The binder covers a patch of the muconolactone isomerase domain-containing protein from Corynebacterium alimapuense formed mainly by two helices and their neighbouring loops. All structures and outcomes here are computed by a prediction model, with nothing measured in an assay.

Target: MPGQLFEGQLMSTWLIRLSAQLPAEMDPEARADLIERTRLAVEGWPEVQLWRLVGGWSVVAVVNSEHPHELIVELPLYPWLTVNIEPLAAF

Starting minibinder, 71 residues: SEEAFFERAGYTEEQREFFRATQRLIEEKGPGRISISQMRAIQAGVDEHFANDRAARVAFLERIAELARAQ

Predicted complex (target, then binder):
Amino acid sequence: MPGQLFEGQLMSTWLIRLSAQLPAEMDPEARADLIERTRLAVEGWPEVQLWRLVGGWSVVAVVNSEHPHELIVELPLYPWLTVNIEPLAAF
Amino acid sequence: SEEAFFERAGYTEEQREFFRATQRLIEEKGPGRISISQMRAIQAGVDEHFANDRAARVAFLERIAELARAQ
């Protein structure tokens, strides 16, 4: 929630798709560090549900946040991410 | 322009110098050739120079990612 909470105000729920395109020449230690720190950051998102797609670094996340872009921009892999964010609603 | 960006983001001279140093590193090496120690130094600098200004921090990270992608 932003800096105010009102009765009836709800956190927004977002479907986030991330995929990374890392250059082949990237230093292997830097590559591993970026991947590990990004995994830890995404796993630390509040109330997140996570899925990993097979074949390369790709993640699907469902998260409750007022500012999903701010979560994503902080990820170490962000410069190499293709990002898609879609709002979700309950049935 | 860079000057317009610095003005909109409200960057101090120290923050501008940090931005320019980060930009030079990305442009000289390319983002795929930045070492682990350099990446960690960039992160430490972001934490130091933007600790109390989330909007300025987000602006830095977005602009630096844009520069890295443009390489």

Each candidate carries binder mutations made on the current lead, the best design so far.

Candidate 1 combines R33L, I34V, Q43L and R57K. Binder Arg57, in helix 4, forms a salt bridge with target Glu74; the other three residues only graze the target. Does this set undermine the current lead?

Result: Yes, severely, in the prediction. No reliable pose emerges. Shorter lysine may reach the glutamate less well, but no mutation is tested alone.

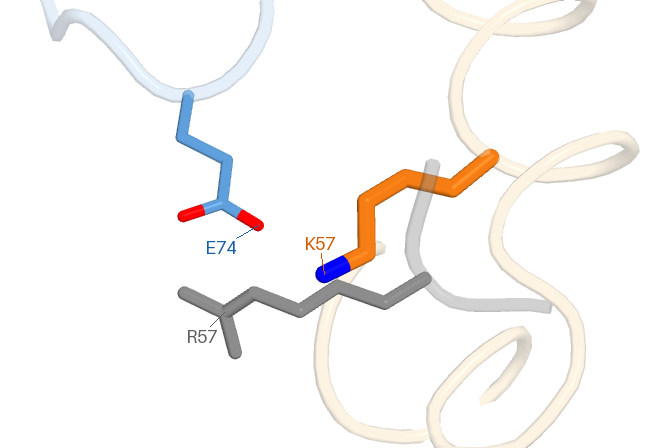
R57K beside target Glu74, with the old side chain gray, the new one orange and target residues blue. In every panel, a dashed line is a polar contact in that particular model; the text goes by what most predictions agree on, which may be fewer bonds.

Candidate 2 makes R33F, R57S and E62L. Besides Arg57, it replaces loop residue Arg33, near target Glu25, and Glu62, which hydrogen-bonds to target His69. What is the expected effect?

Result: Binding is expected to fall sharply, and the placement is uncertain. Serine cannot form the salt bridge, nor leucine the hydrogen bond.

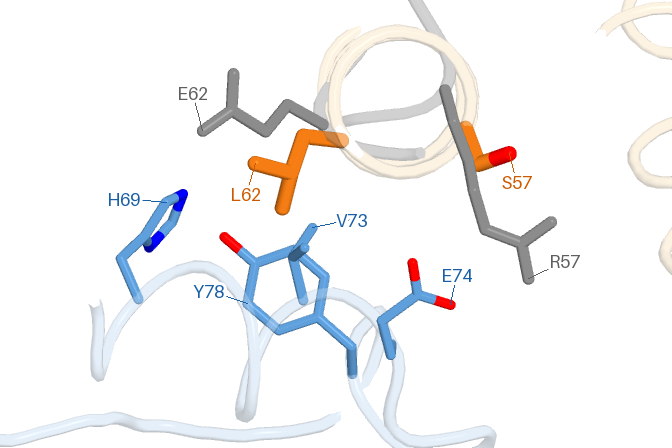
E62L and R57S on the lead's pose, with target His69, Val73, Glu74 and Tyr78.

Candidate 3 joins R33F and R57S with R40Y. Binder Arg40, in helix 3, pairs with target Asp33, close to the like-charged target Arg37. Is this a tighter or looser binder?

Result: Far looser, by prediction, with no dependable pose. Removing three positive charges probably suits this acidic surface poorly.

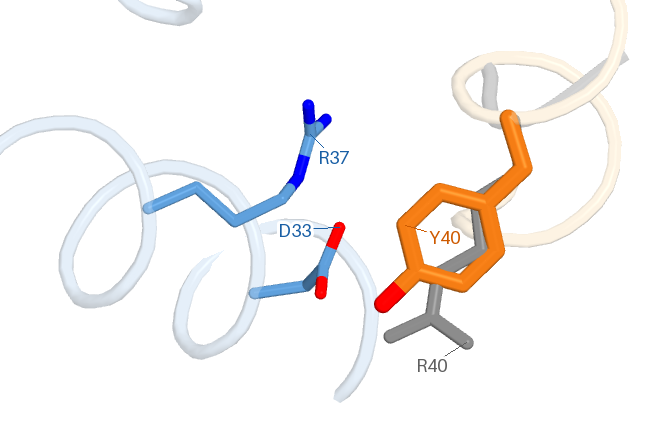
R40Y on the lead's pose, with target Asp33 and Arg37.

Candidate 4 makes only R54H. Binder Arg54, in helix 4, lies against target Glu70 and forms a salt bridge with it. How does recognition change?

Result: Predicted recognition worsens. Histidine still touches Glu70 and hydrogen-bonds to it, but is mostly uncharged, suggesting that the charge matters.

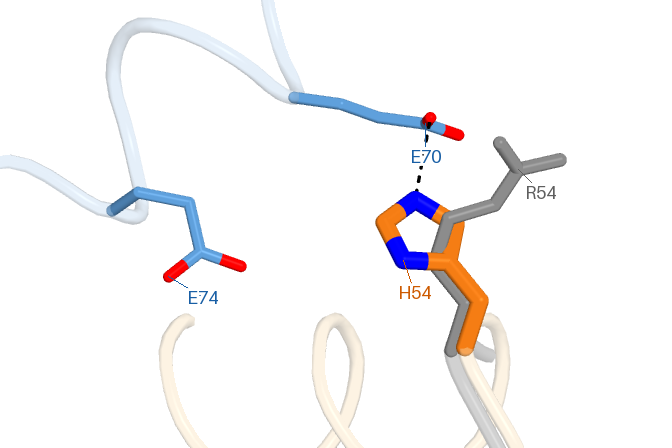
R54H with target Glu70 and Glu74.

Candidate 5 makes S35P, Q43K and R69I. Binder Ser35 has no lasting contact, Gln43 grazes target Arg37, and Arg69 hydrogen-bonds to the backbone of target Tyr78, Pro79 and Leu81. Does this reduce binding?

Result: Yes, predicted binding drops steeply and the pose is unresolved. Isoleucine cannot donate those bonds, though the other mutations may contribute.

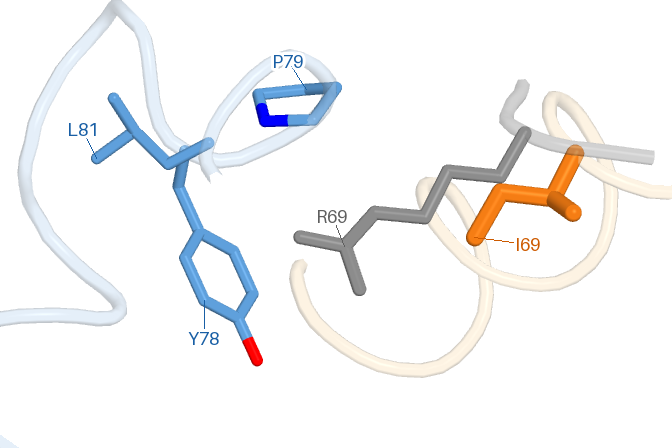
R69I on the lead's pose, with target Tyr78, Pro79 and Leu81.

Candidate 6 makes R40K, R57A and A65L, altering the partners of target Asp33 and Glu74 and an alanine that rests on target Tyr78 and Pro79. Would the binder be better?

Result: Probably not; it looks much worse, with no trustworthy pose. Lost charge pairing or crowding by leucine could explain it.

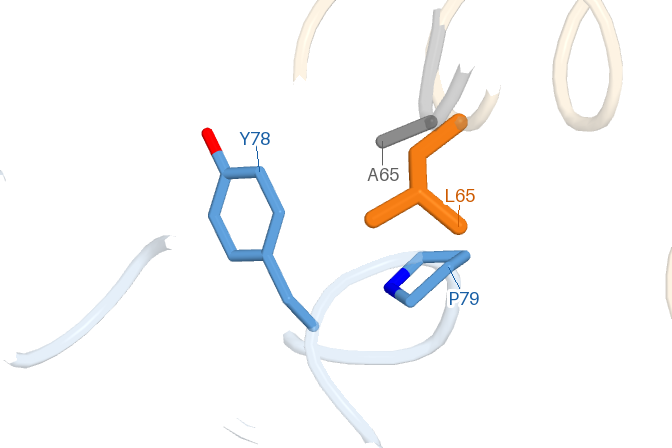
A65L on the lead's pose, with target Tyr78 and Pro79.

Candidate 7 makes I36S, Q43L and A65V. Alongside Gln43 and Ala65, it changes binder Ile36, which sits in helix 3 against target Ala30 and Asp33. Does it undermine the lead?

Result: Yes, greatly, according to the model, which finds no clear placement. Serine offers less nonpolar surface, and valine may crowd the target loop.

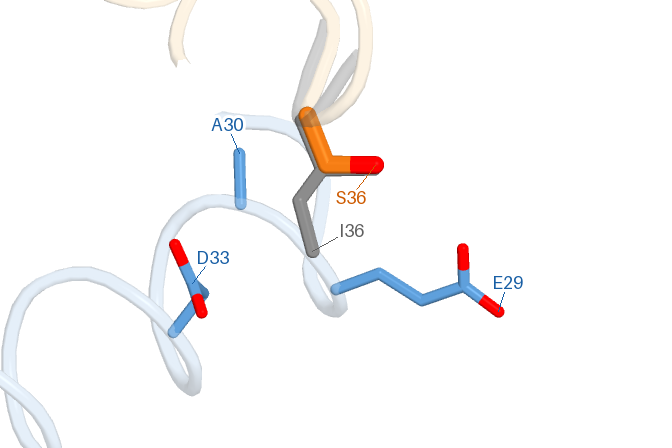
I36S on the lead's pose, with target Glu29, Ala30 and Asp33.

Candidate 8 makes only L61F. Binder Leu61, in helix 4, nestles against target Val73 and Glu74. What effect is expected?

Result: Binding is expected to diminish greatly, and no convincing pose remains. The ring probably does not fit leucine's space.

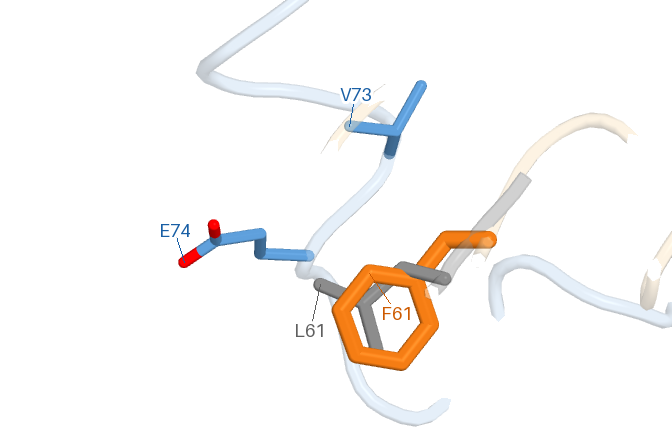
L61F with target Val73 and Glu74.

Candidate 9 makes T22V, R40K and V58R. Binder Thr22 lacks a steady contact, Arg40 pairs with target Asp33, and Val58 touches target Glu70 and Val73. Is it tighter or looser?

Result: Much looser, as modelled. Lys40 loses the salt bridge, and Arg58 lies against target His69 instead. Binder Arg54, Leu61 and Glu62 also lose contacts, suggesting that helix 4 sits less well.

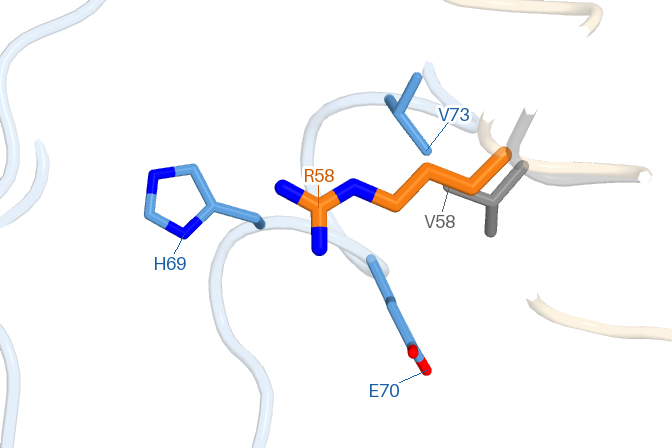
V58R with target His69, Glu70 and Val73.

Candidate 10 makes only I36L, at the contact with target Ala30 and Asp33. How does recognition change?

Result: Predicted recognition improves, and this becomes the current lead. Leucine touches the same residues, while binder Glu62 gains contact with target Val73 and Arg54 loses its packing against target Glu70. These contacts do not clearly explain the gain.

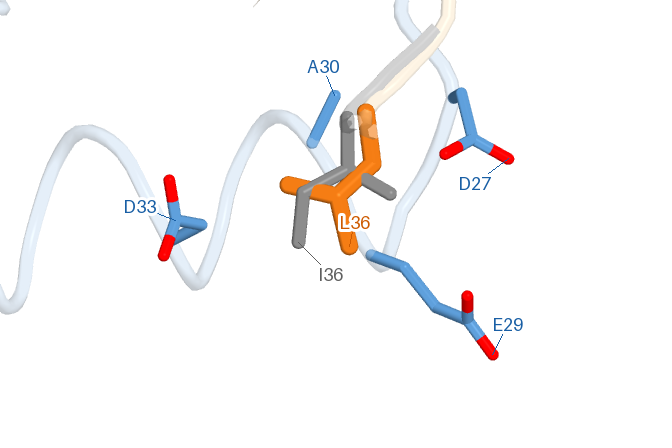
I36L with target Asp27, Glu29, Ala30 and Asp33.

Candidate 11 makes R57H, L61A and E62P, in the stretch of helix 4 touching target His69, Val73 and Glu74. Does this reduce binding?

Result: Yes, drastically in the prediction, leaving no credible pose. Charge and nonpolar bulk are both removed, and proline may distort the helix.

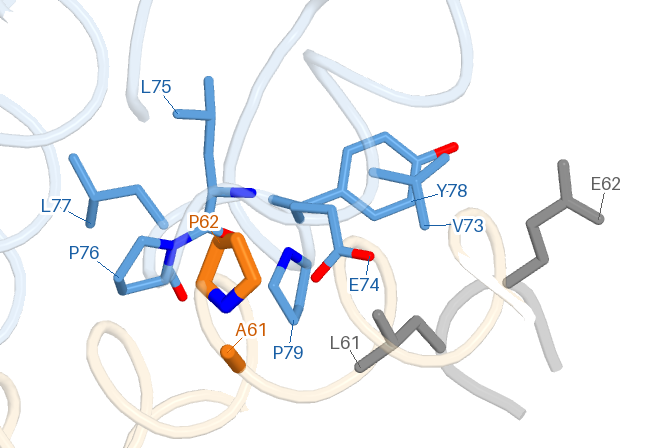
E62P and L61A on the lead's pose, with target Val73 through Pro79.

Candidate 12 makes G32H, R40G, R57N and A65I. Binder Gly32 skims the target loop around Glu25, the arginines pair with target Asp33 and Glu74, and Ala65 meets target Tyr78 and Pro79. Would this be better?

Result: Probably not; it looks far worse and cannot be placed reliably. Two lost salt bridges and added bulk at position 65 are plausible causes.

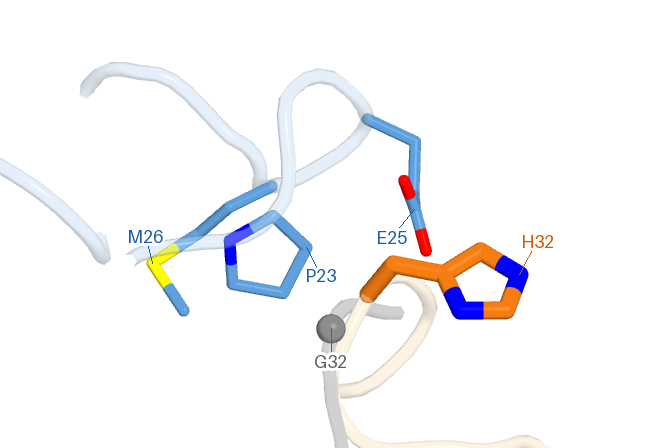
G32H on the lead's pose, with target Pro23, Glu25 and Met26.

Candidate 13 makes only Q43F, in helix 3, where glutamine just brushes target Arg37. Does it undermine the lead?

Result: No, it keeps pace in the prediction, and is not carried forward. The ring reaches target Leu34, Arg37 and Pro76, so extra contact need not bring a gain.

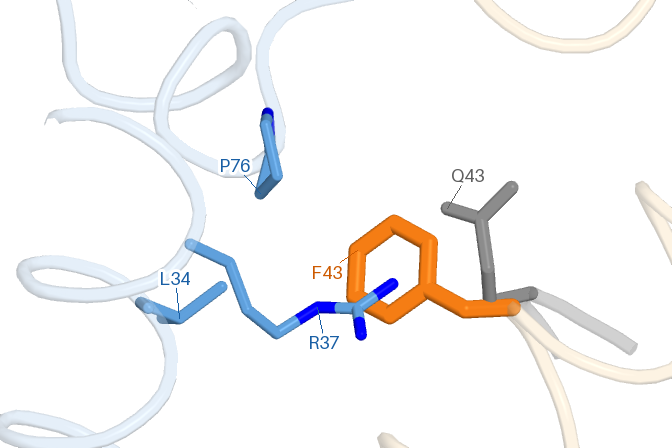
Q43F with target Leu34, Arg37 and Pro76.

Candidate 14 makes only A65G, removing the methyl group that meets target Tyr78 and Pro79. What effect is expected?

Result: Essentially none, and the lead stays. Glycine hardly touches either residue, but binder Glu66, Ala68 and Arg69 gain contacts with that pair. These may compensate, although Arg69 loses its hydrogen bond to Pro79.

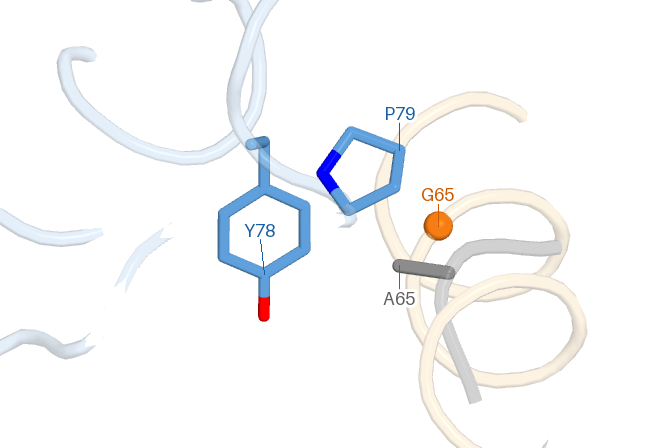
A65G with target Tyr78 and Pro79.

Candidate 15 makes only L61I, at the contact with target Val73 and Glu74. Is it tighter or looser?

Result: Far looser, by prediction. Isoleucine keeps Val73 but trades Glu74 for target Tyr78, and binder Met39 reaches target Trp80. Taken with L61F, this suggests that the site needs leucine's particular shape.

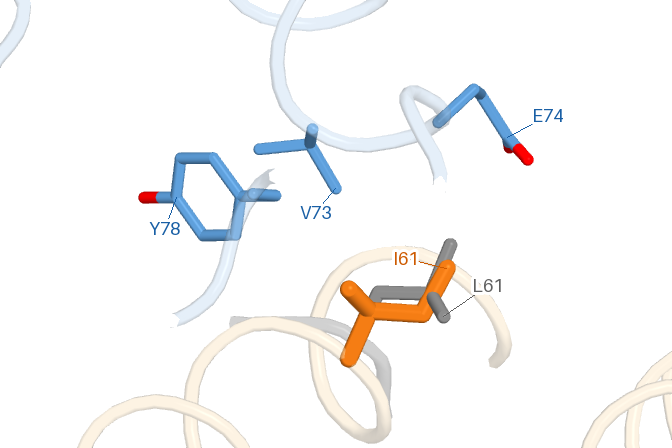
L61I with target Val73, Glu74 and Tyr78.

Candidate 16 makes M39F, Q43F and V58I. Binder Met39 touches target Ala30 and Leu34, Gln43 grazes target Arg37, and Val58 meets target Glu70 and Val73. How does recognition change?

Result: Modelled recognition improves, and all three mutations enter the lead. Phe39 adds target Trp80, Phe43 covers target Leu34 and Pro76, and Ile58 adds target Glu74. Binder Leu36 gains target Glu29, while Pro31 loosens its contact with Trp80. Fuller nonpolar packing probably helps. Q43F alone is neutral, so the gain seems to need at least one of its companions.

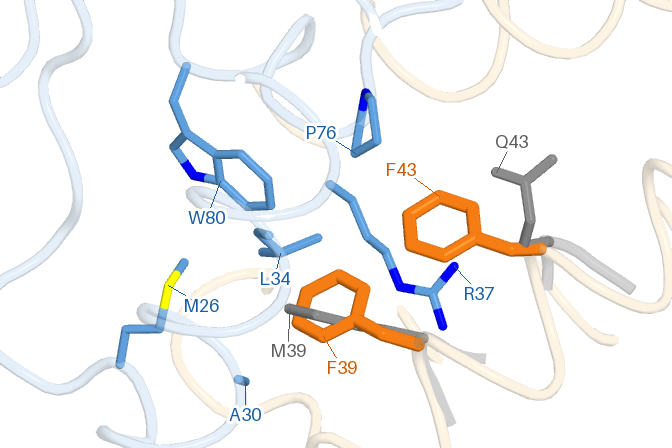
M39F and Q43F with target Met26, Ala30, Leu34, Arg37, Pro76 and Trp80.

Candidate 17 makes P31A, I34L, Q38E and E62R. Binder Pro31 skims target Met26 and Trp80, Ile34 skims target Asp27 and Ala30, and Gln38 has no stable contact. Glu62 hydrogen-bonds to target His69 and touches target Val73. Does this reduce binding?

Result: No, predicted binding increases, and this becomes the lead. Ala31 settles against Trp80, while Leu34 and Glu38 stay peripheral. Arg62 keeps Val73 but drops the hydrogen bond. Its charge may suit the acidic surroundings, though no single mutation can be credited.

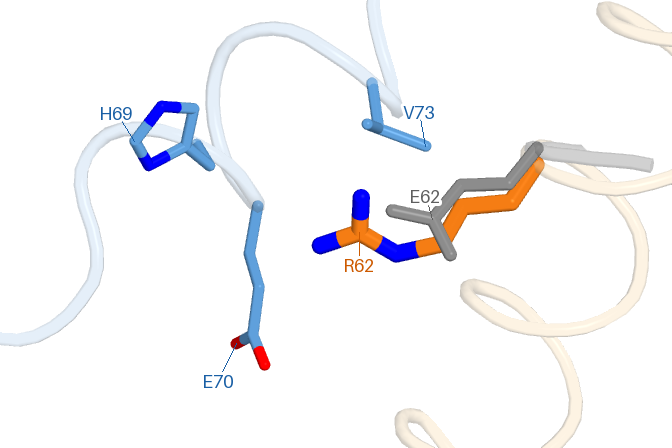
E62R with target His69, Glu70 and Val73.

Candidate 17 is the best design overall, with a confidently modelled interface and a prediction far better than the start. It carries P31A, I34L, I36L, Q38E, M39F, Q43F, V58I and E62R.

Final sequence: SEEAFFERAGYTEEQREFFRATQRLIEEKGAGRLSLSEFRAIFAGVDEHFANDRAARIAFLRRIAELARAQ

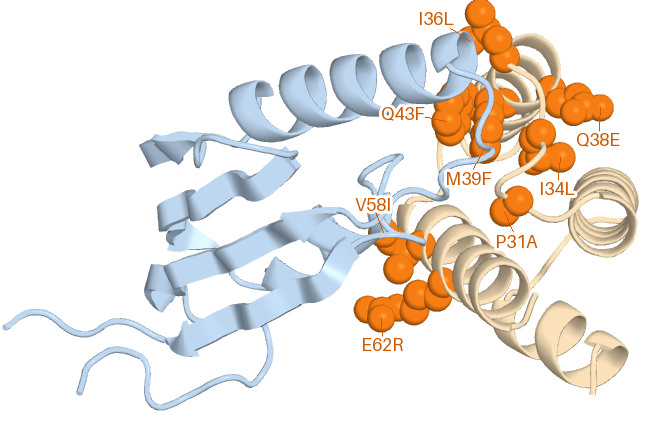
The final complex, target pale blue and binder pale orange, with side chains that differ from the start as orange spheres.

The predictions favor nonpolar packing bordered by arginines. Binder Leu36 lies over target Ala30, Phe39 and Phe43 cover target Leu34, Pro76 and Trp80, and Ala31 also meets Trp80. In helix 4, they favor a nonpolar residue at 58 over target Val73, leucine specifically at 61, and alanine or glycine at 65.

Binder arginines 33, 40, 54 and 57 pair with target Glu25, Asp33, Glu70 and Glu74, while Arg69 holds the backbone around target Pro79. Of these, only Arg54 is tested alone, so the case for the others is weaker. The predictions argue against removing these charges, reshaping Leu61 and, less certainly, enlarging Ala65 or placing proline in helix 4.